Design review: a nanobody against a DUF2917 domain-containing protein

The target is a DUF2917 domain-containing protein from Verrucomicrobiaceae, and the chain shown may be one domain of it: MQIFLNRRAVASLDLTGGDRLRLTTADGAAWVTIEGSPDDSILTSSSSLEFAGPGRLVIEALESDMIVQAGSLQKRIHEPLLLVTH
The binder is a nanobody (VHH) of 125 residues, and its starting sequence is: EVQLVESGGGLVQPGGSLRLSCAASGVTFRITSMGWFRQAPGKGREFVATHSRLNGEGRTNYADSVKGRFTISRDNAGNSVYLQMNSLRAEDTAVYYCLFATKDPTDYSKPAQYWGQGTQVTVSS

A model of the two together, with the target as the first chain:
């Protein structure tokens, strides 16, 4: 799925157990965290990030509008719930 | 109120070194990531380096253009982040901005990012 984020916008994806997700972007940078975890990463065009559920994945665009590609690494019955806040 | 104070910029010859510093005050939550971005004249702000946590340990990421030349480090006691820049090149000329990304532990839907005012780095012969 494609997630369009305005500069400094926040999106969240609710992952279930067995969910595996890969994030990529062609441009810009995003701060990526999982709720309840101290771990974080920065998504840029020079990296891809993989996450496993369960948990709420939070994606915050930093200094530019950007498009984040979120691809499931496993077949799913339904997509994660997406919320975008500006 | 979170405030960031950057220092260490200046004019340096190609091949020289600089050390940037950024100190945060007014932080009331656990800091999850600190970093450096830069903006050259006529360009957008680009990622340089970040220090984040993975499994309670520090994790560093670098832009490809600075790998092997720049080193990010962090002083947890002082809420400070540093960028050691070695083997500087003309293309490193930019305003360098420090980033603090932090979370309210009671509301993870409200991540917050704070930015410094910038410090100029000029690499010229």
């Amino acid at each position: 799925m494609q997630i369009f984020l305005n500069r400094r916008a926040v999106a969240s994806l609710d992952l279930t157990g067995g969910d595996r997700l890969r994030l990529t972007t062609a441009d810009g940078a995003a701060w990526v965290t999982i709720e309840g975890s101290p771990d974080d990463s920065i998504l840029t065009s020079s990296s891809s990030l993989e996450f496993a559920g369960p948990g709420r994945l939070v994606i915050e665009a930093l200094e530019s509008d950007m498009i984040v590609q979120a691809g499931s690494l496993q077949k799913r019955i339904h997509e994660p719930l997406l919320l975008v806040t500006h | 109120e979170v405030q960031l104070v950057e220092s260490g910029g200046g004019l340096v010859q190609p091949g020289g070194s600089l050390r940037l510093s950024c100190a945060a005050s007014g932080v009331t939550f656990r800091i999850t990531s600190m970093g450096w971005f830069r903006q050259a004249p006529g360009k957008g702000r680009e990622f340089v380096a970040t220090h984040s946590r993975l499994n309670g340990e520090g994790r560093t990421n670098y832009a490809d253009s600075v790998k092997g030349r720049f080193t990010i480090s962090r002083d947890n006691a002082g809420n400070s982040v540093y960028l050691q820049m070695n083997s500087l090149r003309a293309e490193d000329t930019a305003v360098y901005y420090c980033l603090f990304a932090t979370k309210d532990p009671t509301d993870y839907s409200k991540p917050a990012q704070y930015w410094g005012q910038g410090t100029q780095v000029t690499v010229s012969s």

Every structure and every outcome here comes from computer modelling, with nothing measured at the bench. Whether any of these designs really binds is unknown. Residue numbers run sequentially along each chain, not by an antibody numbering scheme.

The modelled site on the target combines exposed strands with the loops beside them. Its middle offers W31, T33 and I42, which are partly greasy, next to D40 and S41, which are polar. A loop running from E35 through G36, S37 and P38 to D39 borders one side, and E60, L62 and E63 lie on another. The site therefore mixes hydrophobic surface with several acidic groups. In the starting model, binder S33 in CDR1 hydrogen-bonds to target D40, and CDR2 residues T50, S52, R53, L54 and N55 line up along I42, D40 and D39. From CDR3, A101 and K103 meet W31, Y108 covers E35 and G36, P111 lies against V10, W31 and E60, and Q113 reaches E60 and L62. Framework residues F37, R45, F47 and W115 complete the contact. This design is the first parent sequence.

Trial 1 combines three substitutions: R to P at position 30 in CDR1, L to V at position 54 in CDR2, and S to P at position 109 in CDR3. The combination underperforms the parent sequence in silico, so the parent stays. In the parent, L54 rests against target D39, while R30 and S109 only graze P38 and E35. The model does not settle on a reliable placement for the variant, so no new contacts can be read. Two added prolines may restrict the loops, but the trial cannot separate them from the smaller side chain at 54.

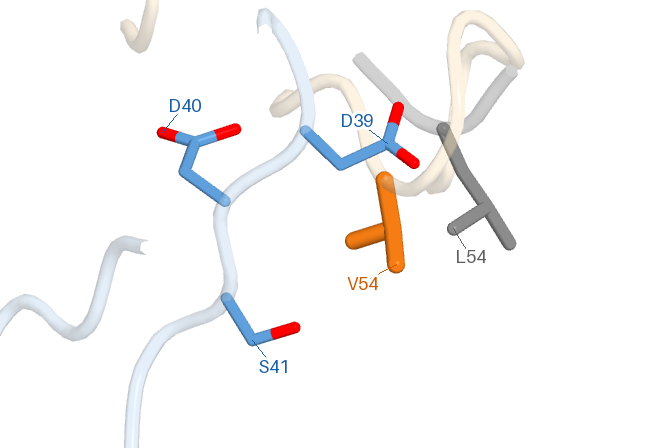
Close-up of L to V at position 54 (old side chain gray, new one orange), with target residues D39, D40 and S41 in blue. The close-ups each come from a single predicted structure, whose polar contacts are dashed; the text counts only contacts that most of the models share.

Trial 2 makes one substitution, S to I at position 33 in CDR1. It is predicted to impair binding, and the parent sequence is kept. S33 hydrogen-bonds to target D40 in the parent, whereas the isoleucine variant has no dependable modelled pose. A likely reason is that isoleucine's hydrocarbon side chain cannot replace a hydrogen bond to an acidic residue.

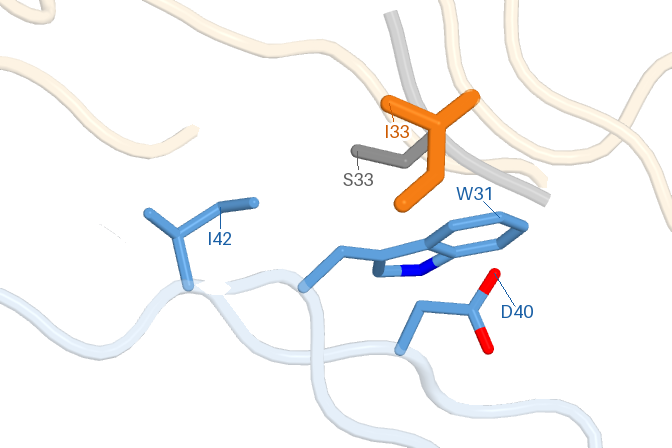
Close-up of S to I at position 33, with target residues W31, D40 and I42.

Trial 3 changes R to T at position 53 in CDR2. The predicted effect is neutral, about level with the parent sequence, and the substitution is not carried forward. The contacts agree: R53 meets target D40 through its own backbone, and T53 keeps those same backbone hydrogen bonds. The arginine side chain seems to add little here, which would explain why removing its charge costs nothing noticeable.

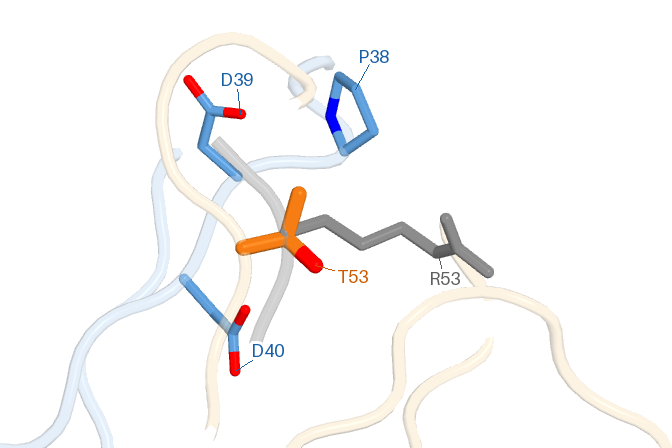
Close-up of R to T at position 53, with target residues P38, D39 and D40.

Trial 4 brings together N to Y at position 55 in CDR2 and, in CDR3, A to L at position 101 and T to A at position 102. The trio strongly outperforms the parent in silico and becomes the new parent sequence. N55 had only a backbone hydrogen bond to target D39. Y55 keeps it, lies against I34 and F51, and adds a side-chain hydrogen bond to the backbone of A52. L101 retains A101's contact with W31 and extends to I42, while position 102 stays at the margin of W31. The larger side chains at 55 and 101 plausibly cover more greasy surface, but the gain belongs to the trio, since no variant here separates them.

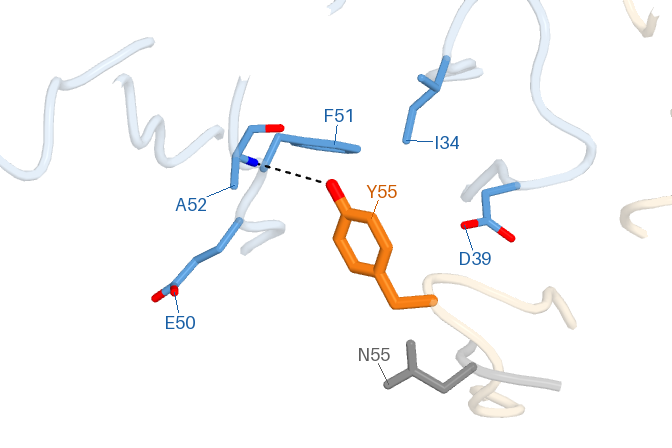
Close-up of N to Y at position 55, with target residues I34, D39, E50, F51 and A52.

Trial 5 tests L to K at position 54 in CDR2 with L to V at position 101 and Y to L at position 108 in CDR3. The set is less likely to bind, by the model, and the parent sequence is retained. L54 had been against D39 and F51, but K54 makes only marginal contact with D39. V101 keeps W31 and loses I42. L108 touches E35 in place of the G36, S37 and P38 contacts made by Y108, and Y55 also loses I34 and F51. The likeliest reading is a loss of hydrophobic and aromatic cover, shared among the three changes.

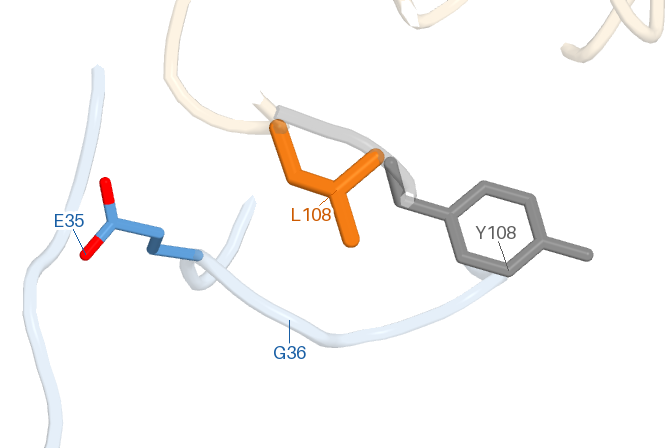
Close-up of Y to L at position 108, with target residues E35 and G36.

Trial 6 places R instead of Y at position 108 in CDR3, with nothing else altered. The predicted effect is strongly negative, and the parent sequence stands. Y108 lies over target G36, S37 and P38, and the model finds no trustworthy arrangement for the arginine variant. Since this is a single change, it suggests that the flat aromatic ring matters at this loop and that a flexible charged chain does not substitute for it.

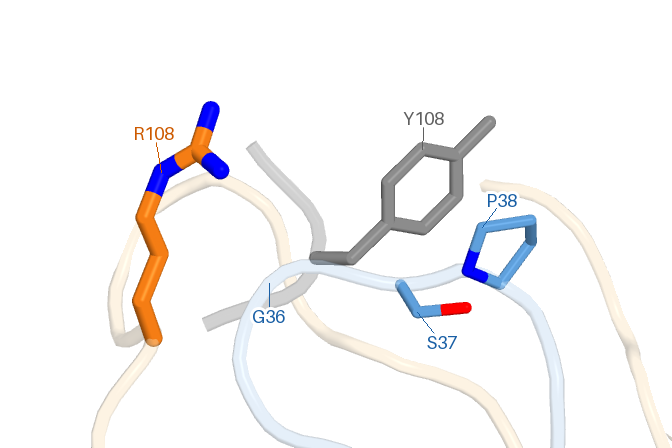
Close-up of Y to R at position 108, with target residues G36, S37 and P38.

Trial 7 returns to position 33 in CDR1, this time replacing S with H. The variant underperforms by a wide margin in silico, leaving the parent sequence in place. S33 hydrogen-bonds to D40 and also touches I42 in this parent, and the histidine version yields no reliable pose. Histidine is polar, so polarity alone is evidently not enough; its greater bulk may be the difficulty.

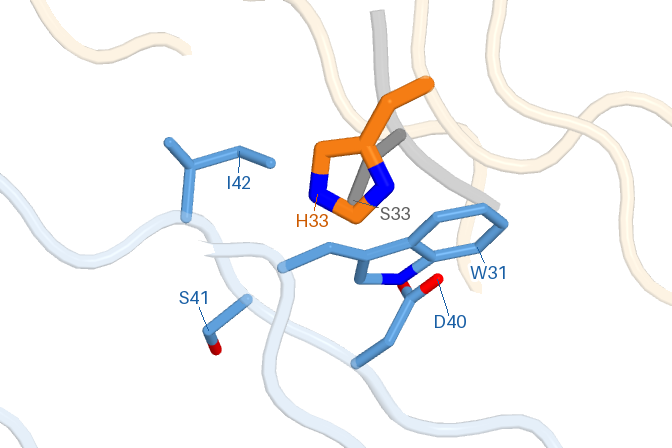
Close-up of S to H at position 33, with target residues W31, D40, S41 and I42.

Trial 8 puts R in place of P at position 111 in CDR3. It is predicted to improve binding, and it is carried forward in the new parent sequence. P111 had rested on target W31. R111 still does so, and it also touches and hydrogen-bonds to T33 and forms a salt bridge with E60. Pairing a positive side chain with an acidic target residue probably accounts for the gain, which outweighs the loss of Y55's contacts with F51 and the backbone of A52 in this model.

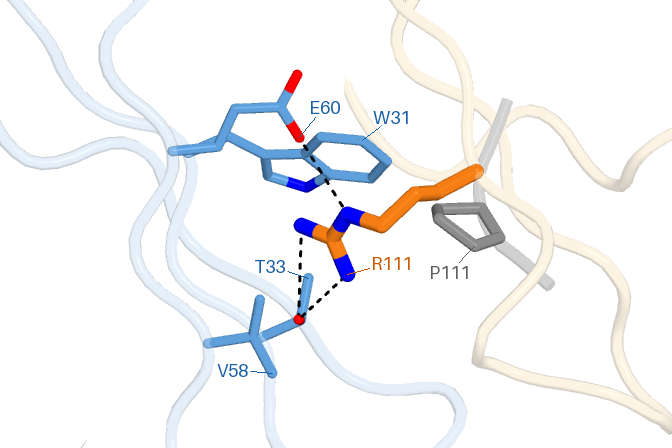
Close-up of P to R at position 111, with target residues W31, T33, V58 and E60.

Trial 9 substitutes S for D at position 104 in CDR3. This is predicted to impair binding, so the parent sequence remains. Neither residue has a lasting contact with the target. Elsewhere, Y55 regains F51 and the backbone of A52, while L54 loses D39 and W115 loses L62. These mixed shifts do not explain the result.

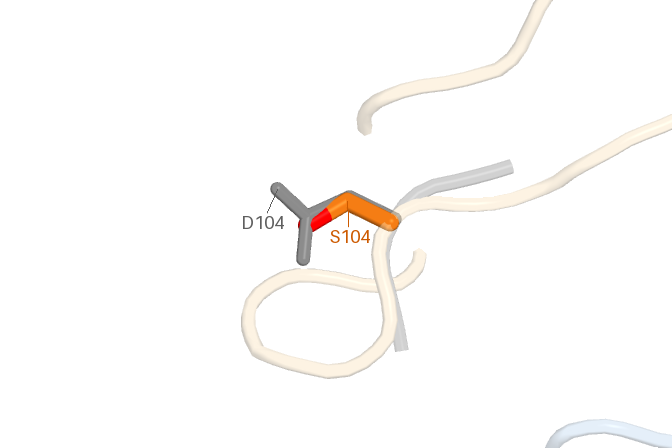
Close-up of D to S at position 104, where no target residue is close enough to be drawn.

Trial 10 joins S to N at position 52 in CDR2 with A to T at position 102 and Q to R at position 113 in CDR3. The group underperforms the parent sequence in silico and is not kept. N52 gains hydrogen bonds to D40, both side chain and backbone, where S52 had only light contact. Position 102 hardly changes. R113 gains a salt bridge with target E60 but comes near R8, which is also positive, and gives up Q113's contact with L62. Repulsion from R8 may offset the new attraction, although the grouped changes leave this unproven.

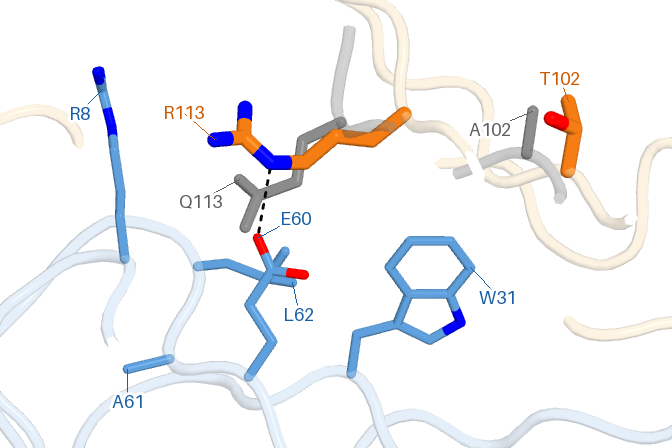
Close-up of Q to R at position 113 and A to T at position 102, with target residues R8, W31, E60, A61 and L62.

Trial 11 changes L to F at position 54 and Y to Q at position 55, both in CDR2, along with Q to Y at position 113 in CDR3. The predicted effect is strongly negative, and the parent sequence holds. F54 keeps the contact with D39, and Q55 keeps the backbone hydrogen bond to D39. Y113 touches W31, E60 and L62 but loses Q113's hydrogen bonds to E60 and the backbone of A61. Those lost polar contacts may contribute, yet they hardly account for so large a drop, and the three changes cannot be told apart.

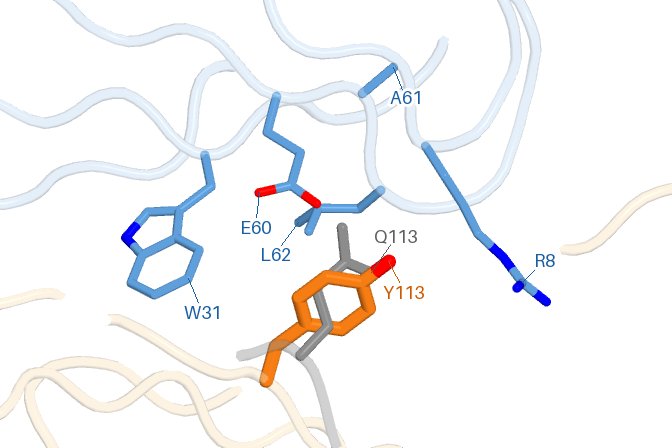
Close-up of Q to Y at position 113, with target residues R8, W31, E60, A61 and L62.

Trial 12 combines F to Y at position 29 in CDR1, G to E at position 58 in CDR2, and Q to K at position 113 in CDR3. Together they are more likely to bind, by the model, and they form the new parent sequence. Positions 29 and 58 have no lasting target contact before or after. K113 exchanges Q113's hydrogen bonds for a salt bridge with E60 and adds contact with W31. The opposite charges at 113 and E60 offer a sensible partial explanation, but the other two substitutions may also contribute.

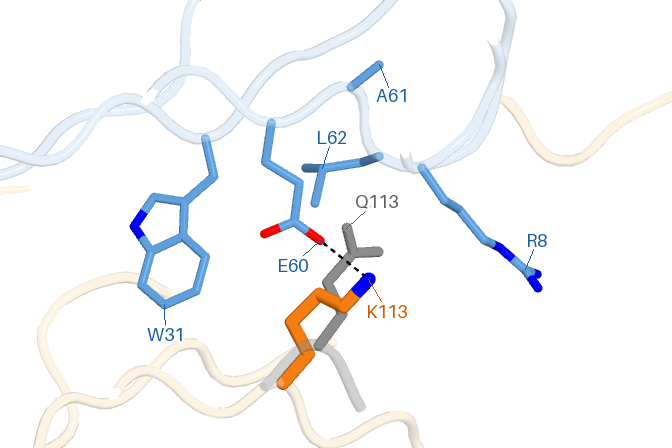
Close-up of Q to K at position 113, with target residues R8, W31, E60, A61 and L62.

Trial 13 replaces Y with G at position 55 in CDR2. Predicted binding is worse, and the parent sequence is unchanged. G55 preserves the backbone hydrogen bond to D39, but the contacts with I34 and F51 and the side-chain hydrogen bond to the backbone of A52 disappear. Because this substitution stands alone, it supports a useful role for the tyrosine side chain: glycine has none to offer.

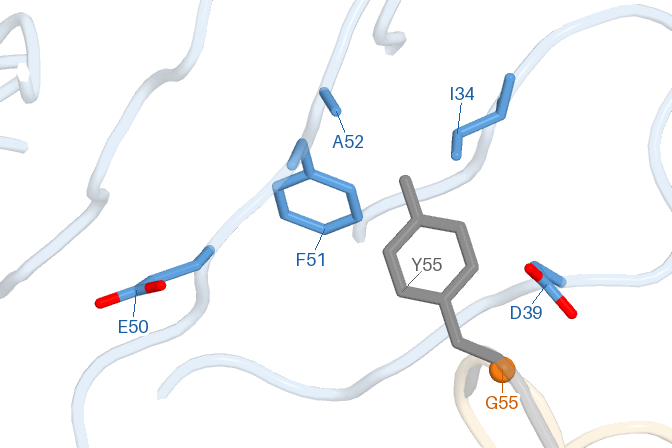
Close-up of Y to G at position 55, with target residues I34, D39, E50, F51 and A52.

Trial 14 pairs T to A at position 50 and L to I at position 54 in CDR2 with K to P at position 103 in CDR3. The result is negative in silico, and the parent sequence continues. A50 keeps T50's contact with I42. I54 retains D39 but loses D40, S41 and F51. P103 touches W31 and D40 but gives up K103's contact with T33 and its hydrogen bonds to the backbone of S37 and D39. Proline's side chain cannot make those hydrogen bonds, a probable cost, though the share due to each change is unknown.

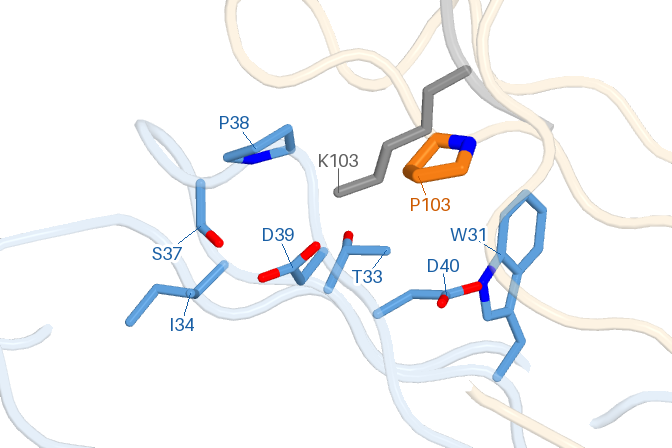
Close-up of K to P at position 103, with target residues W31, T33, I34, S37, P38, D39 and D40.

Trial 15 introduces S to Y at position 52 and R to S at position 59 in CDR2, and L to E at position 101 in CDR3. The trio is far less likely to bind, by the model, and the parent sequence stays. Y52 spreads over D40, S41 and I42 but loses S52's hydrogen bond to S41. S59 drops the slight contacts R59 had with S41, S48 and L49. E101 keeps W31, loses I42 and sits near D40, another negative charge. That repulsion is a plausible contributor, not an isolated cause.

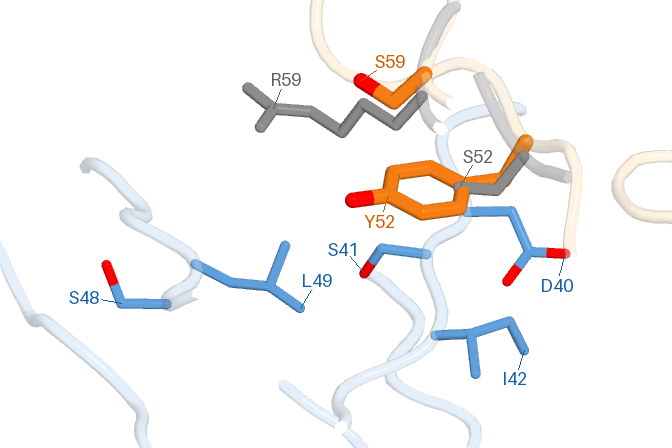
Close-up of S to Y at position 52 and R to S at position 59, with target residues D40, S41, I42, S48 and L49.

Trial 16 substitutes Y to R at position 55 in CDR2, with D to I at position 107 and R to K at position 111 in CDR3. The combination is predicted to impair binding, and the parent sequence is kept. R55 loses every main contact of Y55, leaving a faint one with D39. Position 107 remains on the fringe of G36. K111 still touches W31 and T33 and hydrogen-bonds to T33, but the salt bridge with E60 is gone. Losing the aromatic ring at 55 and the charge pairing at 111 may both matter.

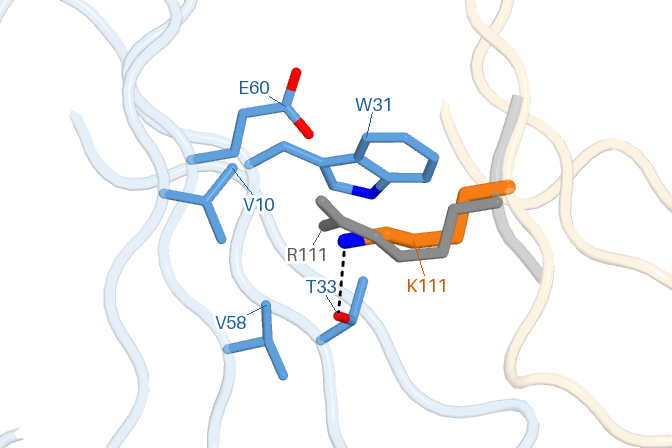
Close-up of R to K at position 111, with target residues V10, W31, T33, V58 and E60.

Trial 17 unites S to L at position 52 and R to T at position 59 in CDR2 with Y to V at position 108 in CDR3. It underperforms heavily in silico, so the parent sequence remains. L52 touches S41 and I42 without S52's hydrogen bond, and T59 has no lasting contact. V108 shifts to E35 and V58, leaving G36, S37 and P38, while L54 loses D40, S41 and F51. Loss of the aromatic ring at 108 is a reasonable suspect, but it does not act alone here.

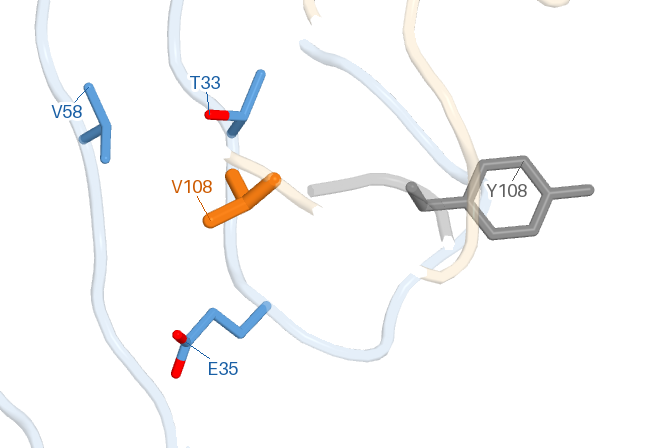
Close-up of Y to V at position 108, with target residues T33, E35 and V58.

Trial 18 makes a single substitution, T to G at position 50 in CDR2. It outperforms the parent sequence in silico and is carried forward. G50 has only slight contact with I42, where T50 had a fuller one. Around it, however, F47 now reaches I42, F37 reaches L62, and N61 gains a hydrogen bond to T44. The smaller residue may make room for these neighbors, so a local loss can accompany a predicted overall gain.

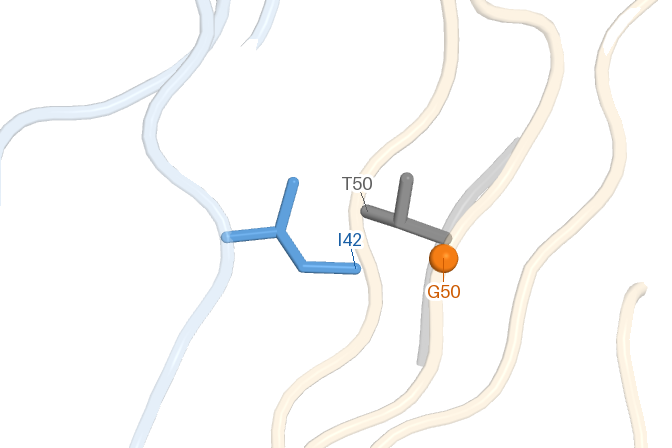
Close-up of T to G at position 50, with target residue I42.

The best design overall is the one from trial 18, predicted to be far better than the start. It carries F29Y, T50G, N55Y, G58E, A101L, T102A, P111R and K in place of Q at position 113: EVQLVESGGGLVQPGGSLRLSCAASGVTYRITSMGWFRQAPGKGREFVAGHSRLYGEERTNYADSVKGRFTISRDNAGNSVYLQMNSLRAEDTAVYYCLFLAKDPTDYSKRAKYWGQGTQVTVSS

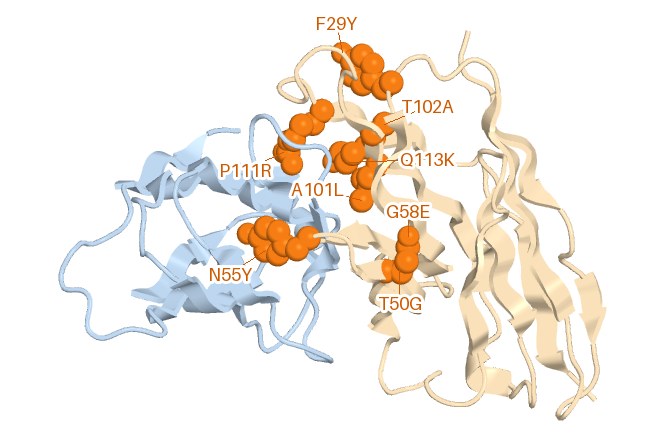
The whole final complex, with the target pale blue, the binder pale orange and the side chains that differ from the start shown as orange spheres.

What this target wants, as far as the predictions favor anything, is a binder that matches each part of the mixed surface. Near D40, they favor a small polar serine at 33, since isoleucine and histidine each fail there alone. Along the G36 to P38 loop, they favor tyrosine at 108: arginine alone is strongly unfavorable, and leucine and valine do poorly in company. Tyrosine also suits 55, beside I34 and F51. Its removal to glycine alone is harmful, and glutamine and arginine appear only in losing groups.

Facing E60, the predictions favor positive charge, most clearly arginine at 111. Lysine at 113 belongs to a favorable group, while arginine there belongs to an unfavorable one and sits near R8, so charge at 113 needs care. Leucine at 101 suits W31 and I42, and a negative charge close to D40 is best avoided, although neither point is isolated. Leucine at 54, serine at 52 and lysine at 103 are sensible to keep, because their replacements fare worse, always alongside other changes. Glycine is favored at 50, whereas alanine was tried only in a losing group. Position 53 tolerates threonine, as its contacts come from the backbone. D104 also merits keeping, though the contacts do not show why.